The binder covers a mixed patch on its target, an anti-sigma factor antagonist from Peptoniphilaceae. Helices rich in leucine and isoleucine form the oily middle of this surface, with an acidic loop at one end and a pair of lysines at the other.

The target's sequence is: MSFQIARQYDEDENLLVLKPKGELDITSTPDFKRVGEREYEKYKTDILINAEDLIYMDSTGLGAFIYLLKLCKDDNKKIKIINMKKSIRKLFTITQLDNLFIFEGEENE

The starting design is a 90-residue minibinder: MTEKELEKIAFHLLIPMLKKMMKLVMAEDPEGEKIFEENLKAEANKVFEELLKIEGVPESMIRRAVEIIARNVIELFREKRDLFRELRNQ

The predicted pose of the binder on its target:
Amino acid sequence: MSFQIARQYDEDENLLVLKPKGELDITSTPDFKRVGEREYEKYKTDILINAEDLIYMDSTGLGAFIYLLKLCKDDNKKIKIINMKKSIRKLFTITQLDNLFIFEGEENE
Amino acid sequence: MTEKELEKIAFHLLIPMLKKMMKLVMAEDPEGEKIFEENLKAEANKVFEELLKIEGVPESMIRRAVEIIARNVIELFREKRDLFRELRNQ
Repeated sequence: MSFQIARQYDEDENLLVLKPKGELDITSTPDFKRVGEREYEKYKTDILINAEDLIYMDSTGLGAFIYLLKLCKDDNKKIKIINMKKSIRKLFTITQLDNLFIFEGEENE
Repeated sequence: MTEKELEKIAFHLLIPMLKKMMKLVMAEDPEGEKIFEENLKAEANKVFEELLKIEGVPESMIRRAVEIIARNVIELFREKRDLFRELRNQ
């Protein structure tokens, strides 16, 4: 399987950490959404997405982020994204999604 | 050339439509989805014609890649529109 998603509940920070690896497209977004929803419903905490290993994303990937955002906003929870590639982060800017997620420290490519 | 590589190229070429998507979502026009679909179809046809210039790639593979990406972009329009409406009501 070319797409993987690691998940970890950080008890000390009360934070759900998701680490997608590979490419988010029509073939992989169902797994991303399923795992993200399952883990969120289990813990109901803020989410940290470590995108360090996310190498590609298209419009279906953006849709998956919208899906998770809507789950979190219903409970007043937030999604922070770290280590996202500039090219992928630009998709959030173009679609005006960048103000709905918390991005940290990423000027890198 | 693989079909997945064609999908990535098609998506790249359709990125300008994401900017147009936002203008139509923000306008809240009742016909916005129809207008976007018509504009996207026209742009997808242009992308299809550009990709036909690639030698050694079956036309059917190009058509599938462009159609899949265009369909996914339309779905993103709907998802963003629904999100925009939900946020406005808060």

The binder's first helix runs from the target's Glu23 and Asp25, past Leu91, to Thr95 and Gln96. Its third helix crosses target Leu62, Leu97 and Leu100 and reaches Lys70 and Lys73. Each mutant is made from the working design, meaning the best one so far, and compared with it. Every structure and outcome here is computed, and none is measured.

## Two phenylalanines in the third helix

What does Leu76Phe/Leu87Phe do? It leaves predicted binding about the same, so the working design stays as it is. Binder Leu76 rests against target Ser59 and Leu62, and a phenylalanine there also reaches Gly63, Ile66, Thr95 and Leu97. At binder position 87, either side chain meets target Lys73 and Leu100. The rings fit, but touching more of the target brings no evident benefit.

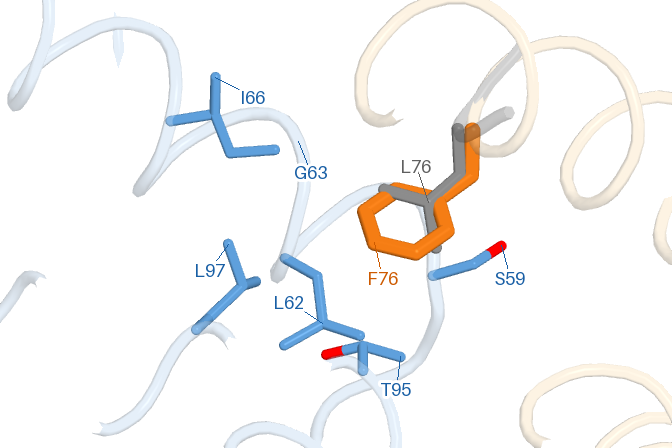
Leu76Phe, with the old side chain in gray, the new one in orange, and target residues including Ser59, Leu62, Ile66 and Leu97 in blue. In every panel, a dashed line is a polar contact in that particular model; the discussion ignores those that don't recur across predictions.

## Tryptophan at 22, glutamate at 90

How does Met22Trp/Gln90Glu fare? It is predicted to bind much more weakly. In the first helix, Met22 lies against target Thr95 and Gln96, whereas tryptophan keeps only Gln96. Binder Met21 also loses target Thr95, although binder Leu18 picks up target Ile94. At the binder's tail, Glu90 places a negative charge near target Asp74. Either bulk or repulsion could be responsible, and this mutant cannot separate them.

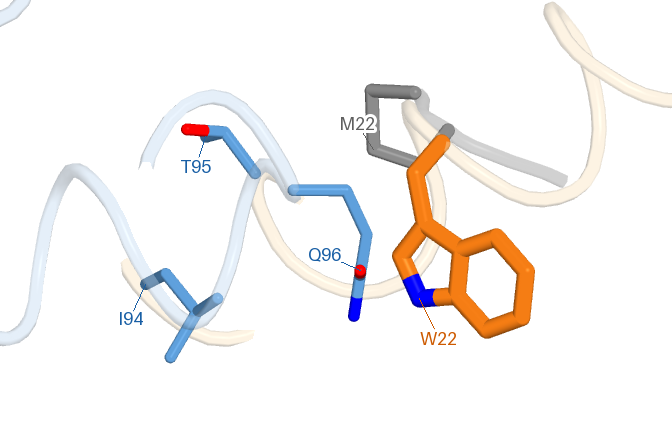
Met22Trp beside target Ile94, Thr95 and Gln96.

## Arginine at 8

What happens with Lys8Arg? The swap is expected to hurt. Lys8, in the first helix, forms a salt bridge with target Glu23 and leans on Tyr56, and arginine does both as well. The contacts do not explain the loss, but keeping the charge is evidently not enough.

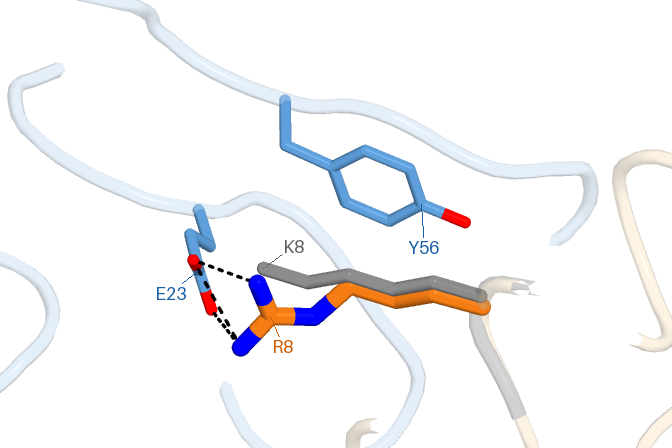
Lys8Arg with target Glu23 and Tyr56.

## Asparagine at 11, histidine at 69

What comes of Phe11Asn/Ile69His? The result is a large predicted loss. The first helix's Phe11 covers target Asp58, Ser59 and Leu91. Asparagine keeps Asp58 and hydrogen bonds to the backbone of Ser59, but no longer reaches Leu91. In the third helix, His69 settles against target Asp58, which isoleucine only grazes.

Farther along, binder Glu79 gains target Ile66, binder Leu83 loses target Ile66 and Leu69, and the salt bridge from binder Glu86 to target Lys70 breaks. The new polar contacts seem a poor trade, though neither swap can be blamed alone.

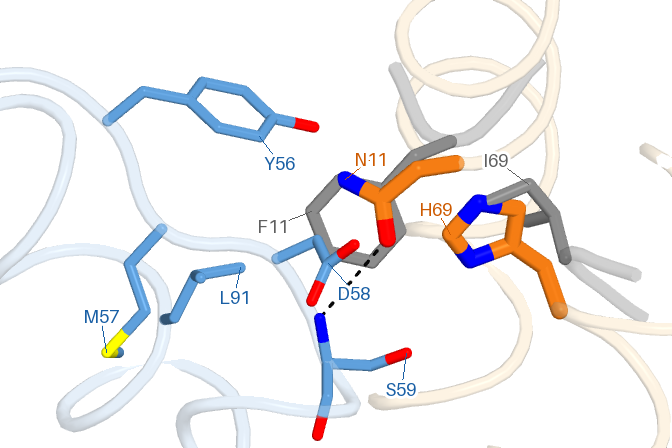
Phe11Asn/Ile69His with target Tyr56, Met57, Asp58, Ser59 and Leu91.

## Aspartate at 80

Does Lys80Asp help or hurt? It is expected to hurt badly. Lys80, in the third helix, lies against target Leu97, probably using the hydrocarbon stretch of its side chain. The mutant cannot be placed reliably on the target, so its contacts are unknown. Aspartate is short and carries its charge close to the backbone, which plausibly suits an oily neighbor poorly.

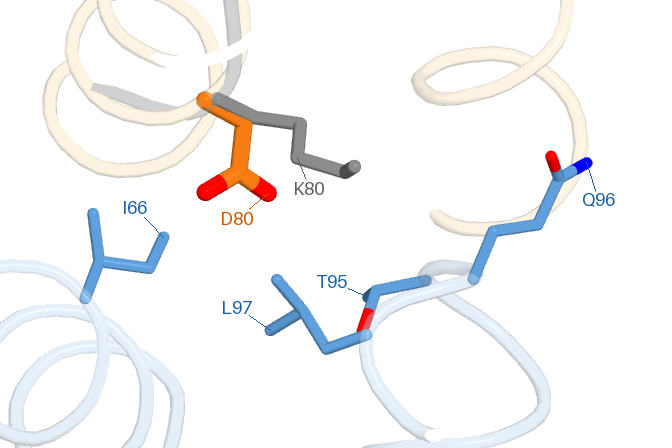
Lys80Asp, laid onto the earlier design's pose, with target Ile66, Thr95, Gln96 and Leu97.

## Tryptophan at 76

And Leu76Trp? This mutant is predicted to bind far more weakly. Leucine sits against target Ser59 and Leu62, but with tryptophan no trustworthy arrangement of the complex emerges. Since phenylalanine is tolerated here alongside Leu87Phe, a reasonable guess is that the double ring exceeds the available room.

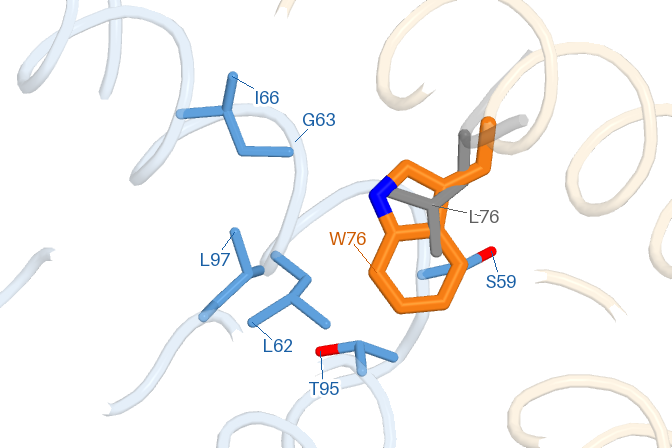
Leu76Trp among target Ser59, Leu62, Gly63, Ile66, Thr95 and Leu97.

## Isoleucine at 11

What is the effect of Phe11Ile? It brings a large predicted loss. The binder's placement becomes uncertain, so we cannot say what replaces the ring's contacts with target Asp58, Ser59 and Leu91. Isoleucine is hydrophobic too, which suggests that the reach or flat face of phenylalanine matters at this spot.

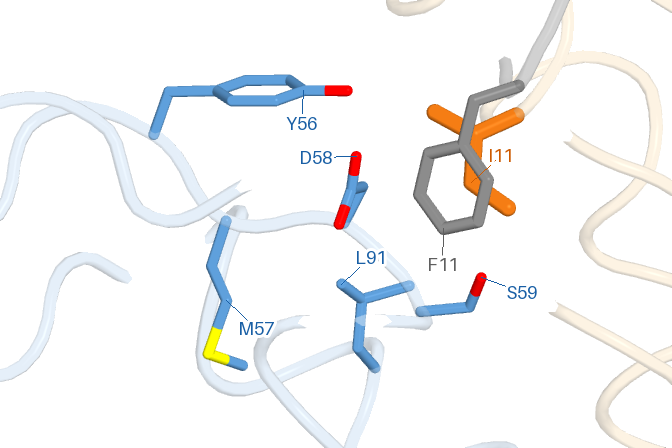
Phe11Ile with target residues including Asp58, Ser59 and Leu91.

## Glutamate at 8

How does the charge reversal Lys8Glu turn out? It is expected to hurt a great deal. Glutamate still leans on target Tyr56, but the salt bridge is gone and its negative charge now sits near target Glu23 and Asp25. Trading attraction for repulsion at the acidic loop is the likely cause.

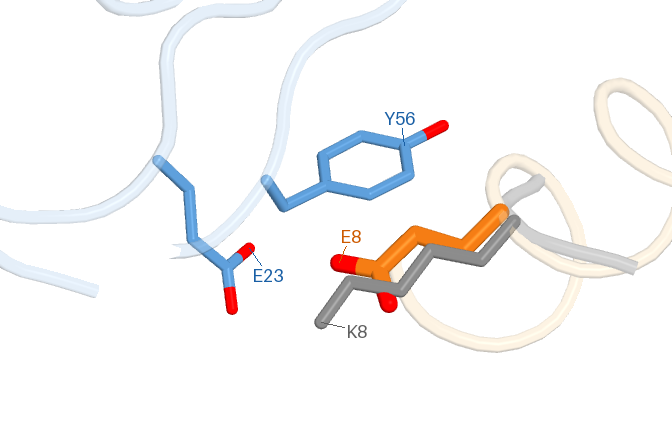
Lys8Glu beside target Glu23 and Tyr56.

## Asparagine at 86

What about Glu86Asn? The mutant is predicted to bind more weakly. Near the end of the third helix, Glu86 forms a salt bridge with target Lys70. The shorter, neutral asparagine hardly reaches that lysine, so the loss probably comes from giving up a charge pair with nothing in its place.

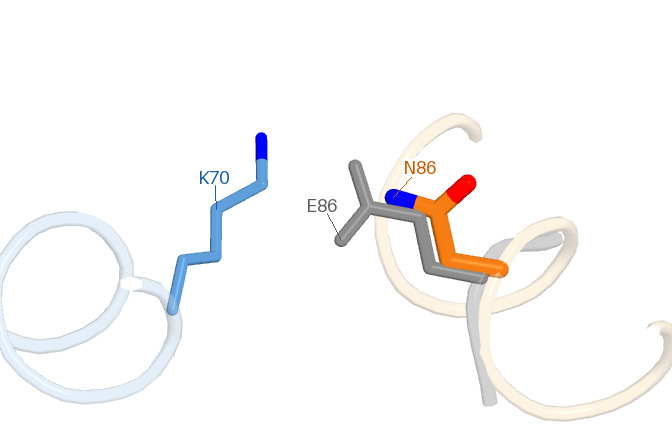
Glu86Asn with target Lys70.

## Methionine at 18

Where does Leu18Met lead? It leads to a large predicted loss. Both side chains reach from the first helix to target Thr95, although neighboring binder Met21 loses its own contact with that threonine. So modest a change does not really account for the result. Perhaps the branched shape of leucine fits better than a flexible methionine.

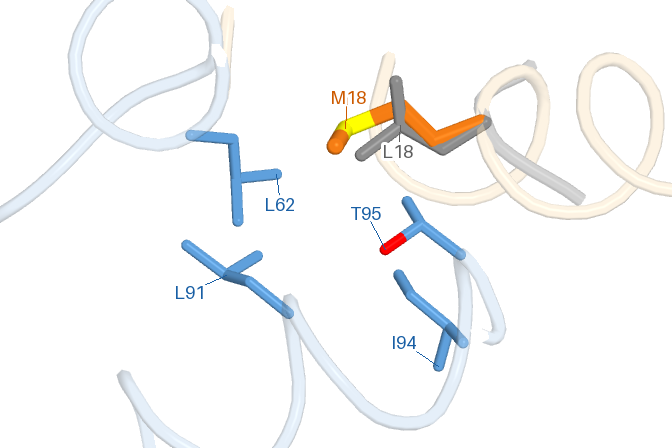
Leu18Met among target Leu62, Leu91, Ile94 and Thr95.

## Alanine at 22

What does Met22Ala do? It is predicted to bind more tightly, and it becomes the working design. Alanine touches target Thr95 and Gln96 just as methionine does, so the contacts offer no direct explanation. Alanine favors helices and has no flexible chain to immobilize on binding, and a methyl group may be all this site needs. That reading fits the earlier loss with tryptophan, though that mutant carries a second swap.

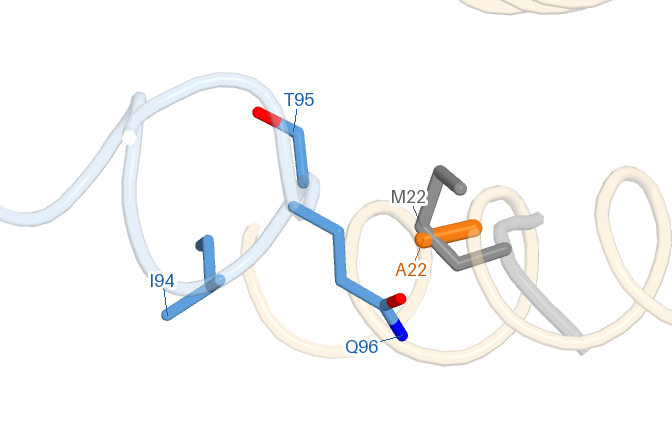
Met22Ala next to target Ile94, Thr95 and Gln96.

## Alanine at 15

How does Ile15Ala compare? Predicted binding is essentially unchanged, and the swap is not kept. Ile15, in the middle of the first helix, meets target Leu91, while alanine merely brushes Ile94. The isoleucine's contact appears dispensable, perhaps because binder Phe11 also covers target Leu91.

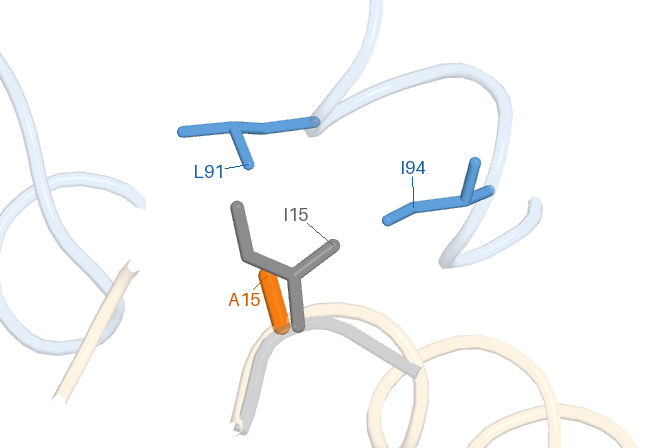
Ile15Ala with target Leu91 and Ile94.

## Arginine at 8, asparagine at 11

What happens when two swaps are paired as Lys8Arg/Phe11Asn? The mutant is predicted to bind much more weakly. Arg8 retains target Glu23 and Tyr56. Asn11 touches target Asp58 and hydrogen bonds to Ser59, but gives up Leu91.

Elsewhere, binder Leu18 and Asn72 gain contacts with target Ser59, and binder Ile68 meets target Ile26. However, binder Leu83 parts from target Ile66, and binder Glu86 loses its salt bridge. Both mutants containing Asn11 show these distant losses, hinting that the ring helps seat the whole binder, although asparagine is never tested alone.

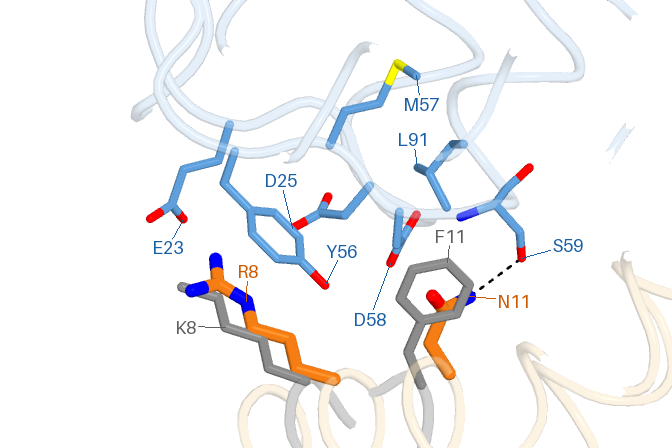
Lys8Arg/Phe11Asn with target residues including Glu23, Tyr56, Asp58, Ser59 and Leu91.

## Phenylalanines at 76 and 79

Is Leu76Phe/Glu79Phe a gain or a loss? It is a large predicted loss. Phe76 again keeps target Ser59 and Leu62 and adds Ile66, Thr95 and Leu97. One helical turn away, Glu79 only skims target Lys33, Gly63 and Ile66, whereas Phe79 presses on Gly63. Meanwhile, binder Met21 loses target Thr95, binder Leu83 loses target Leu69, and binder Lys80 loses a hydrogen bond to the backbone of target Gln96.

The neighboring rings may crowd the interface. Suspicion falls on Phe79 or the combination, since Phe76 is tolerated in a different pairing, but nothing isolates the cause.

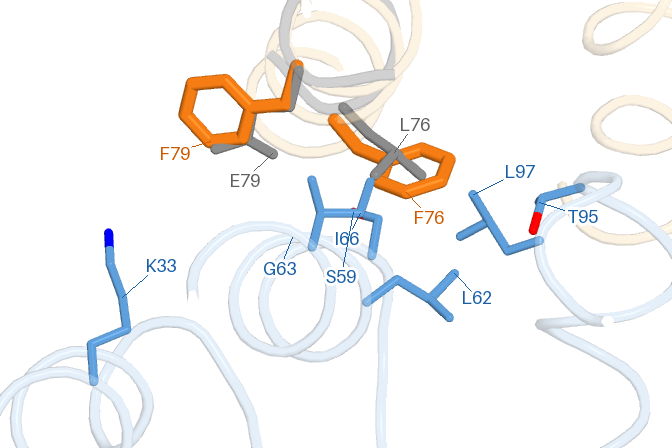
Leu76Phe/Glu79Phe with target residues including Lys33, Leu62, Gly63, Ile66 and Leu97.

## Alanine at 57

What follows from Val57Ala? Predicted binding stays about level, and valine is retained. This position lies in a binder loop, where neither side chain makes lasting contact with the target, so there is probably little for the interface to gain or lose.

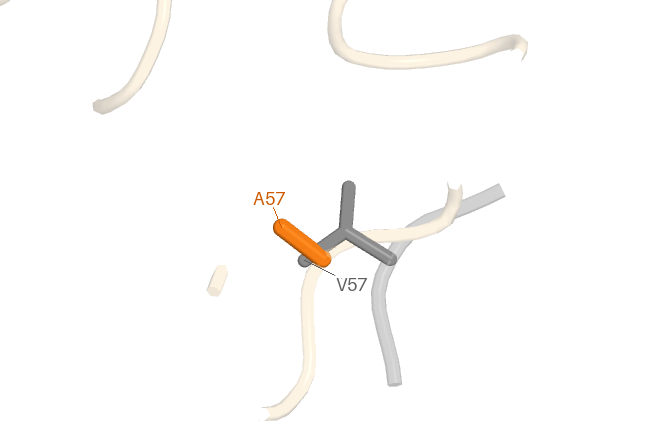
Val57Ala, with no target residue near enough to be drawn.

## Lysine at 86

How does the charge reversal Glu86Lys fare? It makes no appreciable difference to predicted binding, so the working design keeps glutamate. The salt bridge to target Lys70 disappears, but the new lysine lies along that residue and pairs with target Asp74 instead. With both charges on offer, this edge of the target can apparently partner either an acid or a base, while the neutral asparagine tried earlier makes neither bridge.

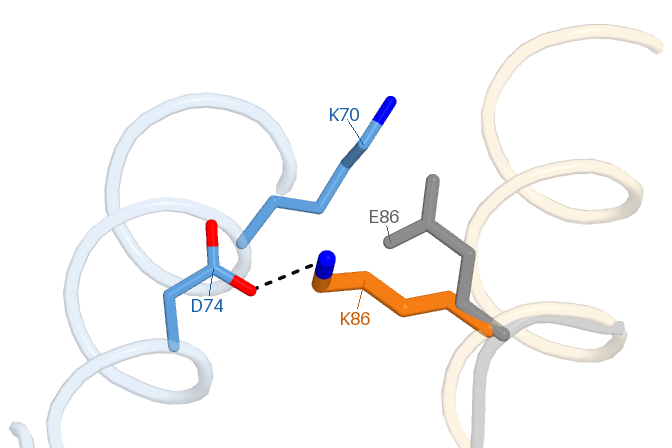
Glu86Lys with target Lys70 and Asp74.

## Alanine at 8

What does trimming a side chain with Lys8Ala do? It is expected to hurt. Alanine still touches target Tyr56 but cannot form the salt bridge with Glu23. The loss is smaller than with glutamate, as we would expect if removing an attraction costs less than turning it into a repulsion.

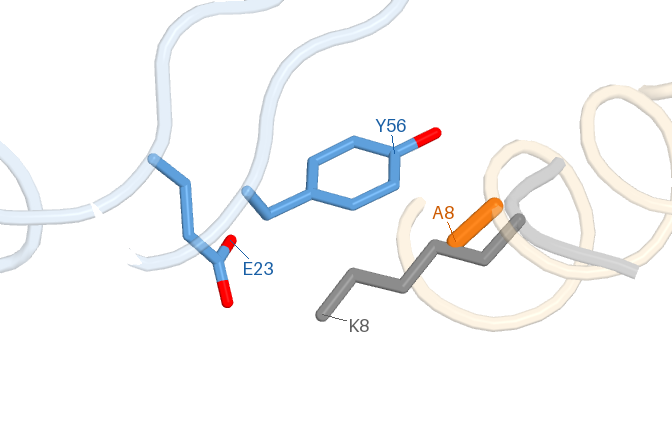
Lys8Ala beside target Glu23 and Tyr56.

## Arginine at 7, leucine at 80

What comes of Glu7Arg/Lys80Leu? It is a predicted gain, and both swaps join the working design. In the first helix, Glu7 has no stable partner on the target, while Arg7 lightly touches target Asp25, Ile26 and Thr27. Leu80 keeps the contact with target Leu97 but gives up the lysine's hydrogen bonds to the backbone of target Thr95 and Gln96.

The surrounding contacts shift as well. Binder Met26 and Phe84 now meet target Gln96, and Phe84 also reaches target Leu100. In exchange, binder Lys4 loses its salt bridge to target Asp25, and binder Met21 and Ala22 part from target Thr95 and Gln96, respectively. Leucine plausibly suits the oily patch and arginine the acidic loop, but the credit cannot be divided between them.

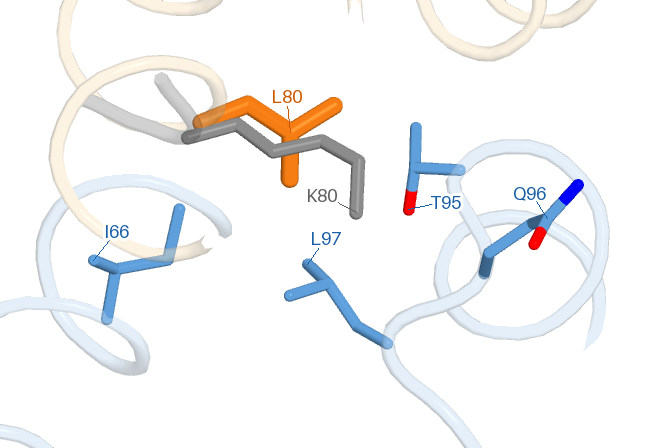
Lys80Leu with target Ile66, Thr95, Gln96 and Leu97.

## What this target wants

The best design overall carries Glu7Arg/Met22Ala/Lys80Leu. Its interface is modelled with confidence, and it is predicted to bind much more tightly than the starting design.

Its sequence is: MTEKELRKIAFHLLIPMLKKMAKLVMAEDPEGEKIFEENLKAEANKVFEELLKIEGVPESMIRRAVEIIARNVIELFRELRDLFRELRNQ

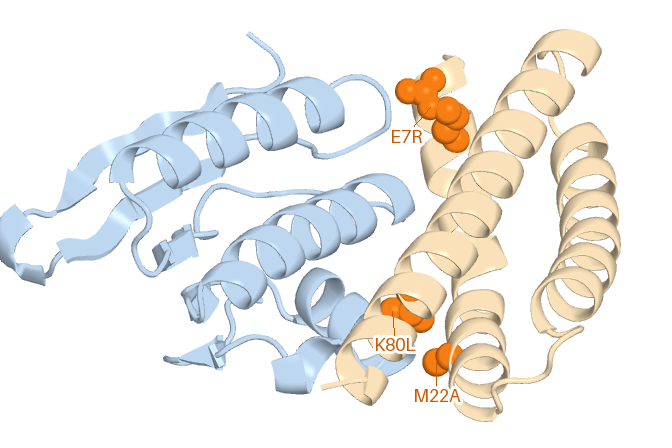
The final complex, with the target in pale blue, the binder in pale orange, and the side chains of Glu7Arg/Met22Ala/Lys80Leu as orange spheres.

Along the binder's first helix, the predictions favor positive charge facing the acidic loop. Lys4 and Lys8 both pair with target Glu23, and lysine outperforms every alternative tried at position 8. They also favor phenylalanine at 11 over target Asp58, Ser59 and Leu91, with leucine at 18 and a small alanine at 22 against target Thr95. Shape seems to matter at 11 and 18, where even hydrophobic replacements bring large predicted losses. Binder positions 15 and 57 tolerate alanine.

Along the third helix, the favored design lays Leu76, Leu80, Leu83, Phe84 and Leu87 across the surface around target Leu62, Ile66, Leu97 and Leu100. The support for Leu80 comes only in company with Arg7. Binder position 86 does best with a charged side chain that can pair with target Lys70 or Asp74.

The predictions argue against acidic residues at binder positions 8 and 80, tryptophan at 76 and asparagine at 86. Bulky rings at 22 and 79 also look risky, although that evidence comes from paired swaps. Overall, they favor hydrophobic side chains sized to fit the middle of the site, with complementary charges at either end.